Scientist: The surface our minibinder covers is a patch of strands and adjoining loops on the FAD-binding domain of Aspergillus niger nitrate reductase [NADPH].

The target reads: KSWTKATLVKRTDVSWDTRIFTFQLQHDKQTLGLPIGQHLMIKVADPTSKEAIIRSYTPISDTNQEGTMDLLVKIYFDTPTVKGGKMTMALEKLALGSEIDCKGPTGRFEYL

The 65-residue starting binder reads: MEEEFVSIRDRLKKLLREIVAHPEKKREMIKEFKEIKEEFKQYDFSPGMSFEINELIDLAVSLLQ

In silico complex, binder last:
Amino acid sequence: KSWTKATLVKRTDVSWDTRIFTFQLQHDKQTLGLPIGQHLMIKVADPTSKEAIIRSYTPISDTNQEGTMDLLVKIYFDTPTVKGGKMTMALEKLALGSEIDCKGPTGRFEYL
Amino acid sequence: MEEEFVSIRDRLKKLLREIVAHPEKKREMIKEFKEIKEEFKQYDFSPGMSFEINELIDLAVSLLQ
Repeated sequence: KSWTKATLVKRTDVSWDTRIFTFQLQHDKQTLGLPIGQHLMIKVADPTSKEAIIRSYTPISDTNQEGTMDLLVKIYFDTPTVKGGKMTMALEKLALGSEIDCKGPTGRFEYL
Repeated sequence: MEEEFVSIRDRLKKLLREIVAHPEKKREMIKEFKEIKEEFKQYDFSPGMSFEINELIDLAVSLLQ
């Protein structure tokens, strides 16, 4: 249960505020597997402060999808008066080819 | 309870993928989405499980508008 790298290889703009981020996993036959009550943790550096941001996501890709995973994310944008979502703004600013850390699946039923 | 959670979660994930791939089928997907929400109401899932399902529900609401 350690952090592994994933690389942003595709971004799909579903709407003005919704994206699918497709990350390449370390091995082309790798699947995430989603045991009961488990979710993925991702770690992304804040683009300004460089501090780690860690959040949980449930990928929308099929459990058996090999080599990549798809995250459907609604972006909460910064406005002149209100800061946006810290993780979602970091994801929005990622360039193709950028690496993130991921760990899991983890969740409520790890002790089971 | 865990089997029901996985079933609901996976149906929502599939629904979300279908909404993105086939926006022309919105009417059918709204019906299925309502059925999934009704099934979700039948169970008293843990706060963490409910949070995960509600995140997927919120994404579907946003996409089906």

How do they meet?

Colleague: Every structure and binding outcome here is predicted rather than measured. The binder's first helix runs from target Ile36, past Thr58 and Ile60, to Val14 and Ile20. Its third helix rests against target Leu72.

Scientist: The first trial is Ser46Thr, at a binder loop residue with no lasting target contact. Is binding tightened or loosened?

Colleague: Seemingly neither, in the prediction, so the starting design remains the current lead. Threonine also finds no stable partner, which probably explains the tie despite some contact changes elsewhere.

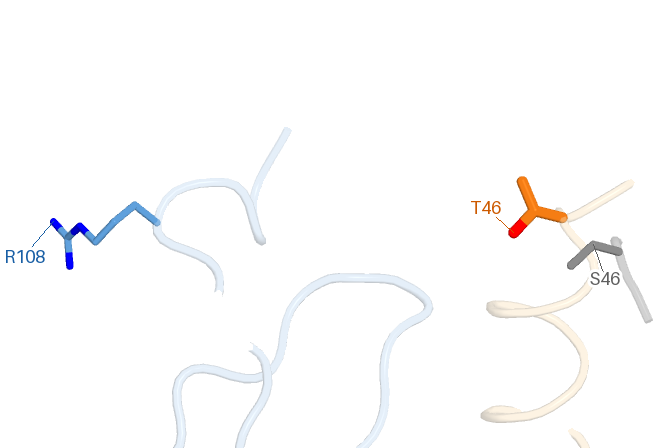
Ser46Thr near target Arg108, with the old side chain gray, the new one orange and the target blue. Dashes in these pictures mark polar contacts in a single prediction; a bond that most other predictions lack is treated as absent in the text.

Scientist: Binder Arg9 hydrogen-bonds to the target's Leu34 backbone and lies against Thr58. Would Arg9Lys bind any differently?

Colleague: No, essentially no differently, as modelled, so arginine stays. Lysine still meets target Thr58, hydrogen-bonding to it and to the Gln38 backbone. One long, positive donor apparently substitutes for another.

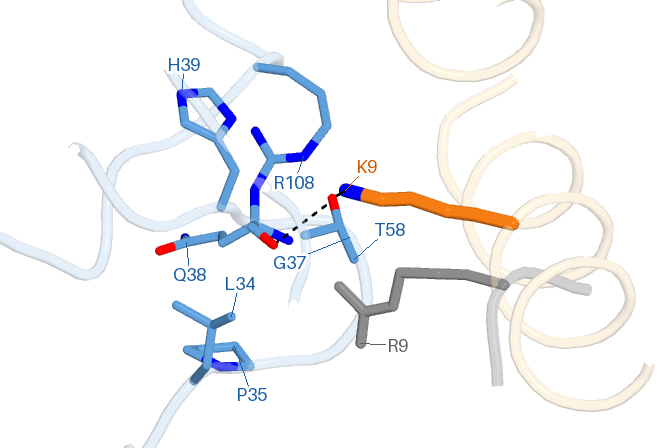
Arg9Lys with target Leu34, Gln38 and Thr58.

Scientist: Glu55, on the binder's third helix, has no consistent target contact. Does the Glu55Gln variant hold on as well as before?

Colleague: Yes, and even better by prediction, making it the current lead. Glutamine hydrogen-bonds to the target's Ser56 and Thr58 backbones and the Thr58 side chain, and rests on Tyr57. Its amide can donate hydrogen bonds as well as accept them, which likely suits exposed backbone better than a carboxylate that only accepts.

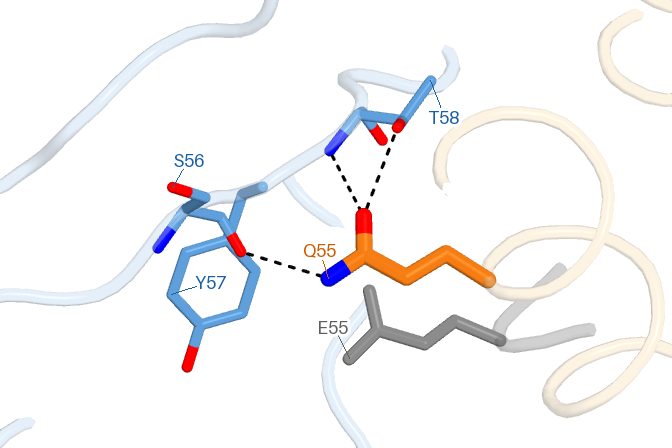
Glu55Gln with target Ser56, Tyr57 and Thr58.

Scientist: Binder Arg17 leans on target Ile60 and hydrogen-bonds to its backbone. Which way, if any, does Arg17Met move binding?

Colleague: Downward: predicted binding deteriorates, and arginine is kept. Methionine touches target Ile20 and Ile60 but cannot donate that hydrogen bond, a loss the nonpolar contact apparently fails to repay.

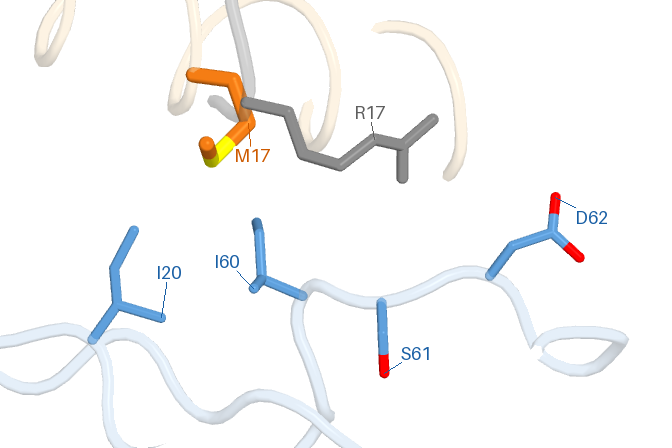
Arg17Met with target Ile20, Ile60 and Asp62.

Scientist: In the current lead, Arg9 only grazes target Thr63. Does Arg9Phe make this a weaker binder?

Colleague: Yes, far weaker in the prediction, so it is dropped. The ring settles on target Ile36 and Thr58, the binder shifts, and its Glu2, Met49 and Phe51 lose contacts. A rigid aromatic seems to fit poorly where flexible arginine and lysine are accommodated.

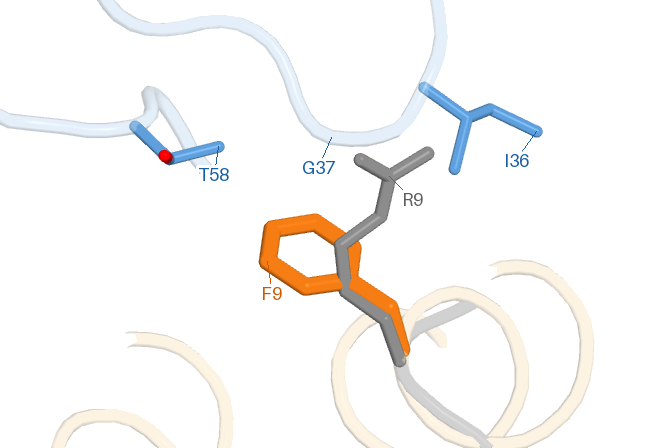
Arg9Phe with target Ile36, Gly37 and Thr58, the old binder laid onto the new pose.

Scientist: Binder Glu52 hydrogen-bonds to the target's Gly37 backbone. With Glu52Ala, is binding tightened or loosened?

Colleague: Tightened, by the look of the model, and the replacement joins the current lead. Alanine gives up that bond and merely brushes target Thr58. The contacts don't explain the gain, though confining a large, charged side chain here may cost more than its bond returns.

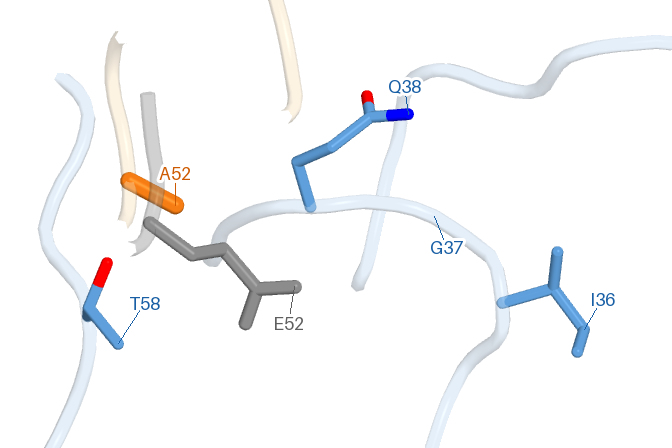
Glu52Ala with target Gly37, Gln38 and Thr58.

Scientist: Binder Glu3 makes no stable contact with the target. Would Glu3Arg bind any differently from the current lead?

Colleague: No, computed binding is essentially the same, and glutamate stays. Arginine doesn't engage the target either, so the reversed charge is probably too remote to matter.

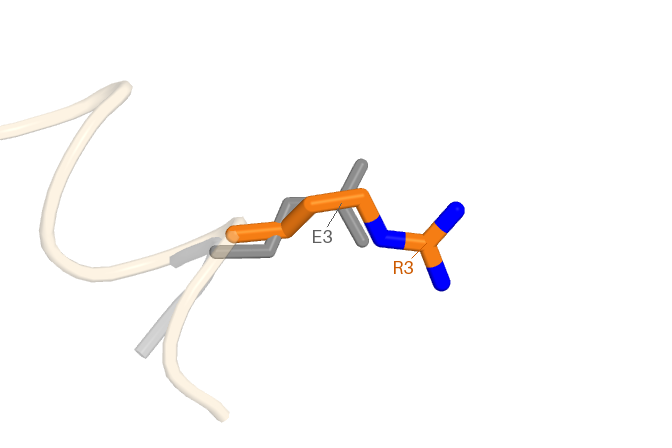
Glu3Arg, with no target residue close enough to draw.

Scientist: Binder Ser62 just reaches target Lys74. Does the Ser62Glu variant still hold on as well?

Colleague: Yes, just as well in the prediction, which leaves the current lead unchanged. Glutamate forms a salt bridge with target Lys74, while binder Leu63 loses touch with target Thr18. These may cancel, and a salt bridge often gains little because both charges must shed water.

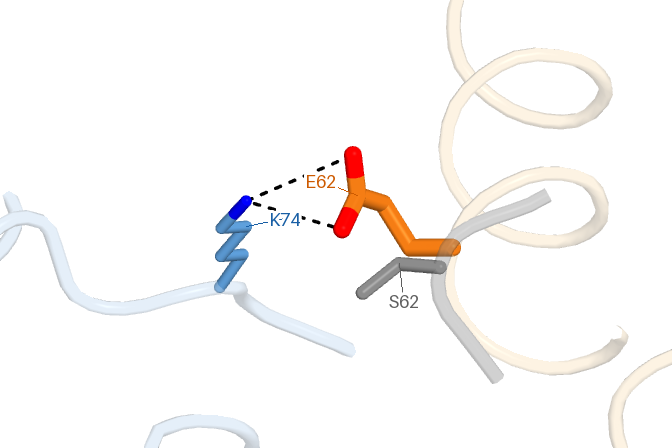
Ser62Glu with target Lys74.

Scientist: Binder Val20 sits against target Val14 and Ile20. For Val20Ile, what is the direction of any change?

Colleague: There is no clear change in predicted binding, so valine remains. The larger side chain keeps both contacts and adds target Leu72. Valine seems to cover this hydrophobic patch adequately already.

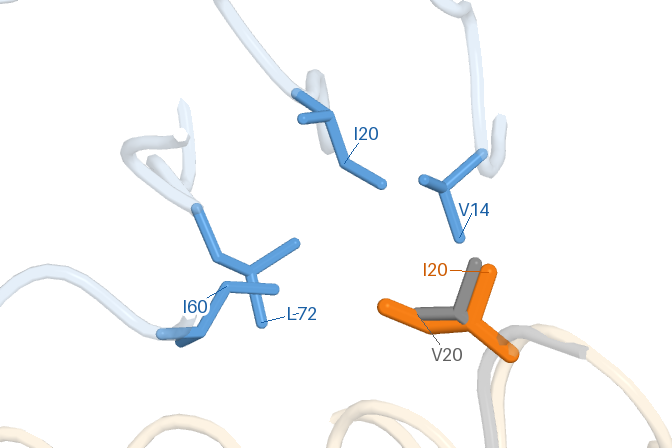
Binder Val20Ile with target Val14, Ile20 and Leu72.

Scientist: Binder Leu63 rests on target Thr18. Does Leu63Tyr weaken binding?

Colleague: Yes, it is predicted to be much weaker, and leucine is retained. Tyrosine touches target Val14 as well as Thr18, so lost contacts are not the explanation. Its bulky ring may be hard to accommodate against these strands.

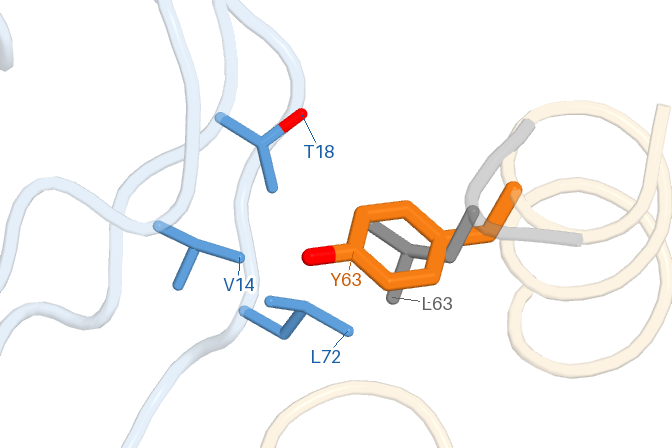
Leu63Tyr with target Val14, Thr18 and Leu72.

Scientist: Binder Leu59 nestles against target Leu72. Does Leu59Ile tighten or loosen binding?

Colleague: It loosens it, going by the model, so leucine stays. Isoleucine still meets target Leu72, but binder Gln55 loses its bond to the target's Thr58 side chain, and binder Arg17 no longer lies against target Asp62. Branching nearer the backbone may alter how the helix seats.

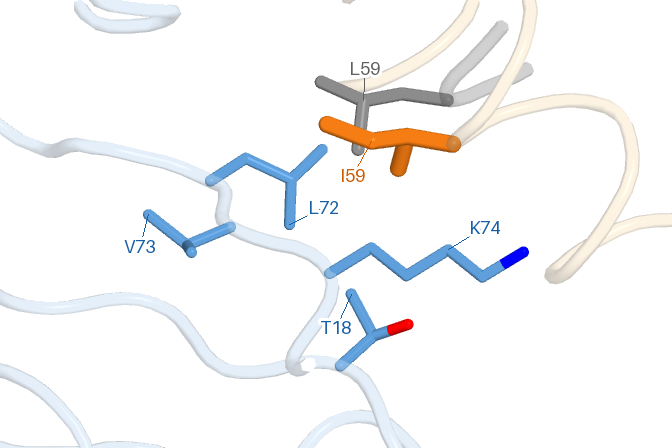
Leu59Ile with target Thr18, Leu72 and Lys74.

Scientist: Binder Gly48 has only a glancing contact with target His39. Would Gly48Gln leave binding any different?

Colleague: No, essentially no different by prediction, and glycine is kept. Glutamine lies against target His39, but that contact, probably at the rim of the interface, appears to add little.

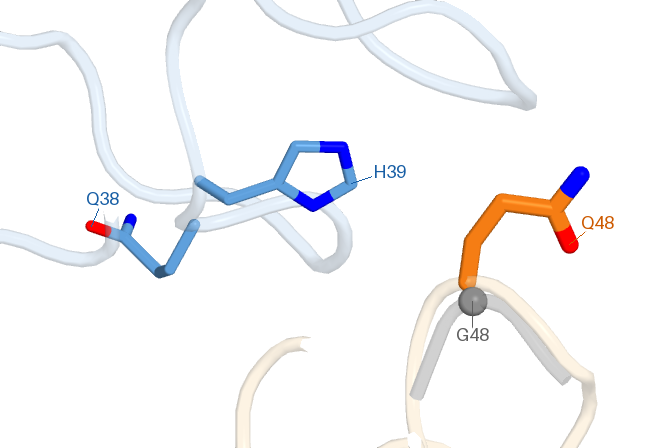
Gly48Gln with target Gln38 and His39.

Scientist: Back at binder Leu63, which touches target Thr18, does the Leu63Gln variant hold on as well as before?

Colleague: Yes, just as well, as computed, though it isn't carried forward. Glutamine hydrogen-bonds to target Thr18, apparently an even trade for leucine's packing. Taken with the tyrosine trial, this suggests that size and shape matter more here than polarity.

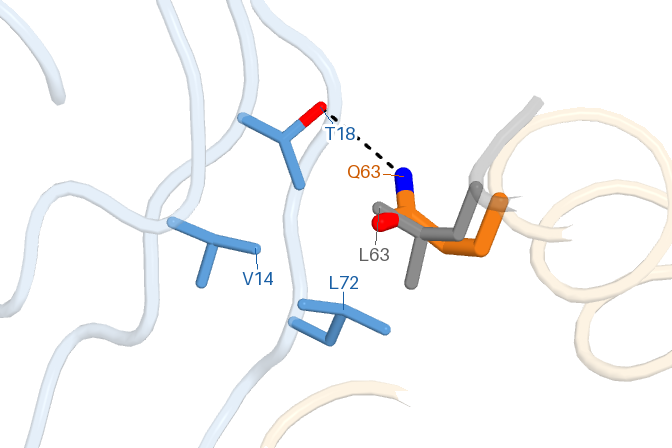
Leu63Gln with target Val14, Thr18 and Leu72.

Scientist: Binder Ala52 skims target Thr58. In which direction, if any, does Ala52Leu take binding?

Colleague: Downward: modelled binding deteriorates, so alanine remains. Leucine reaches target His39, but binder Phe51 loses target Ser56, and binder Gln55 loses its hold on target Tyr57 and the Thr58 backbone. With alanine ahead of both glutamate and leucine, a small residue here likely lets its neighbours settle.

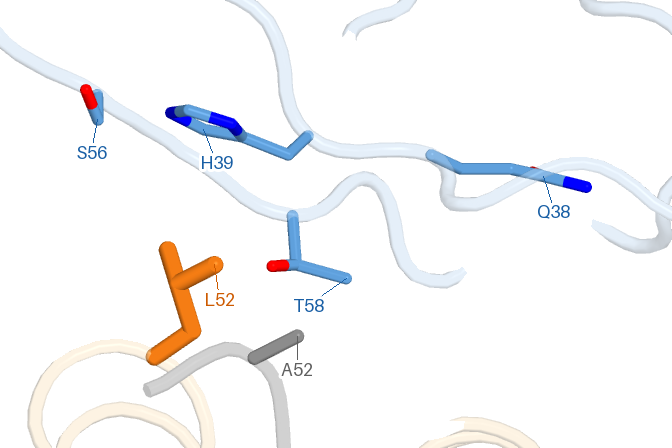
Ala52Leu with target His39, Ser56 and Thr58.

Scientist: Binder Ser62 still makes only light contact with target Lys74. Does Ser62His make this a weaker binder?

Colleague: No, a stronger one by prediction, and it becomes the current lead. Histidine hydrogen-bonds to target Asp17 and Thr18 while lying along Lys74. The binder's Ala52 backbone also bonds to target Thr58, but it does so with Ser62Glu too, so the ring's own hydrogen bonds are the likelier cause.

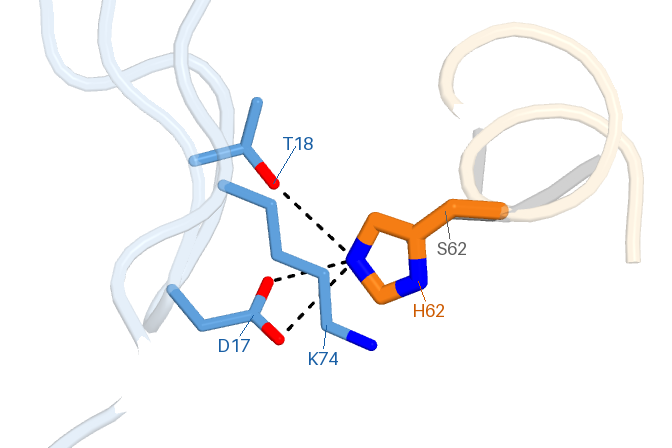
Ser62His with target Asp17, Thr18 and Lys74.

Scientist: Binder Gln55 hydrogen-bonds to target Ser56 and Thr58 and leans on Tyr57. With Gln55Leu, is binding tightened or loosened?

Colleague: Loosened, by the look of the prediction, so glutamine stays. Leucine touches target Tyr57 and Thr58 but makes none of those bonds. Since glutamate also trails glutamine, the amide seems to be what this site rewards.

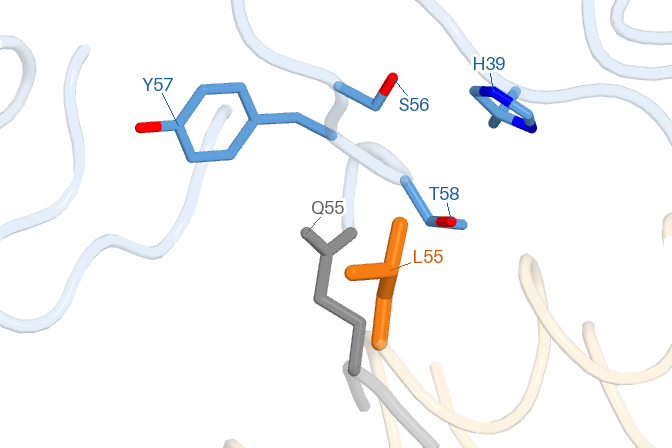
Gln55Leu with target Ser56, Tyr57 and Thr58.

Scientist: Which design ranks best overall?

Colleague: The one carrying Glu52Ala + Glu55Gln + Ser62His. It is predicted to bind far better than the start, with a confidently modelled interface.

Its sequence is: MEEEFVSIRDRLKKLLREIVAHPEKKREMIKEFKEIKEEFKQYDFSPGMSFAINQLIDLAVHLLQ

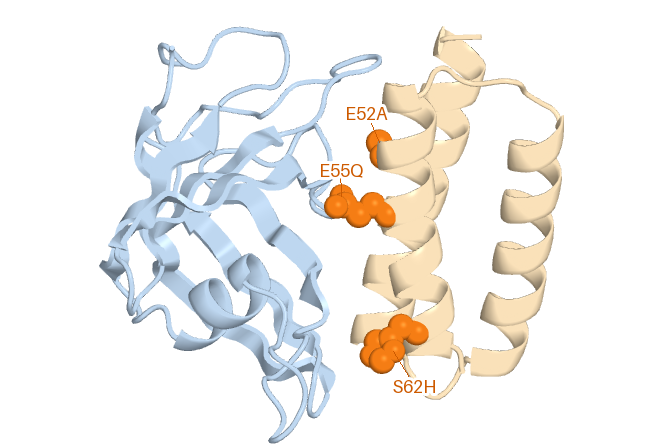
The whole final complex, target pale blue and binder pale orange, with Glu52Ala + Glu55Gln + Ser62His as orange spheres.

Scientist: So what does this target want from a binder?

Colleague: On the binder's third helix, the predictions favor an amide at 55 to pair with target Ser56 and Thr58, a small side chain at 52, and histidine at 62 to reach target Asp17, Thr18 and Lys74. They also prefer leucine at binder position 59, against target Leu72.

On the first helix, they favor arginine at 17 for the target's Ile60 backbone and a flexible, positive residue at 9. Valine or isoleucine serves at binder position 20, over target Val14 and Ile20.

They weigh most heavily against phenylalanine at binder position 9 and tyrosine at 63, and also disfavor methionine at 17, isoleucine at 59, and leucine or glutamate at 52 or 55. Extra contact alone earns little in these models, which favor well-placed hydrogen bonds and neighbours compact enough to let them form.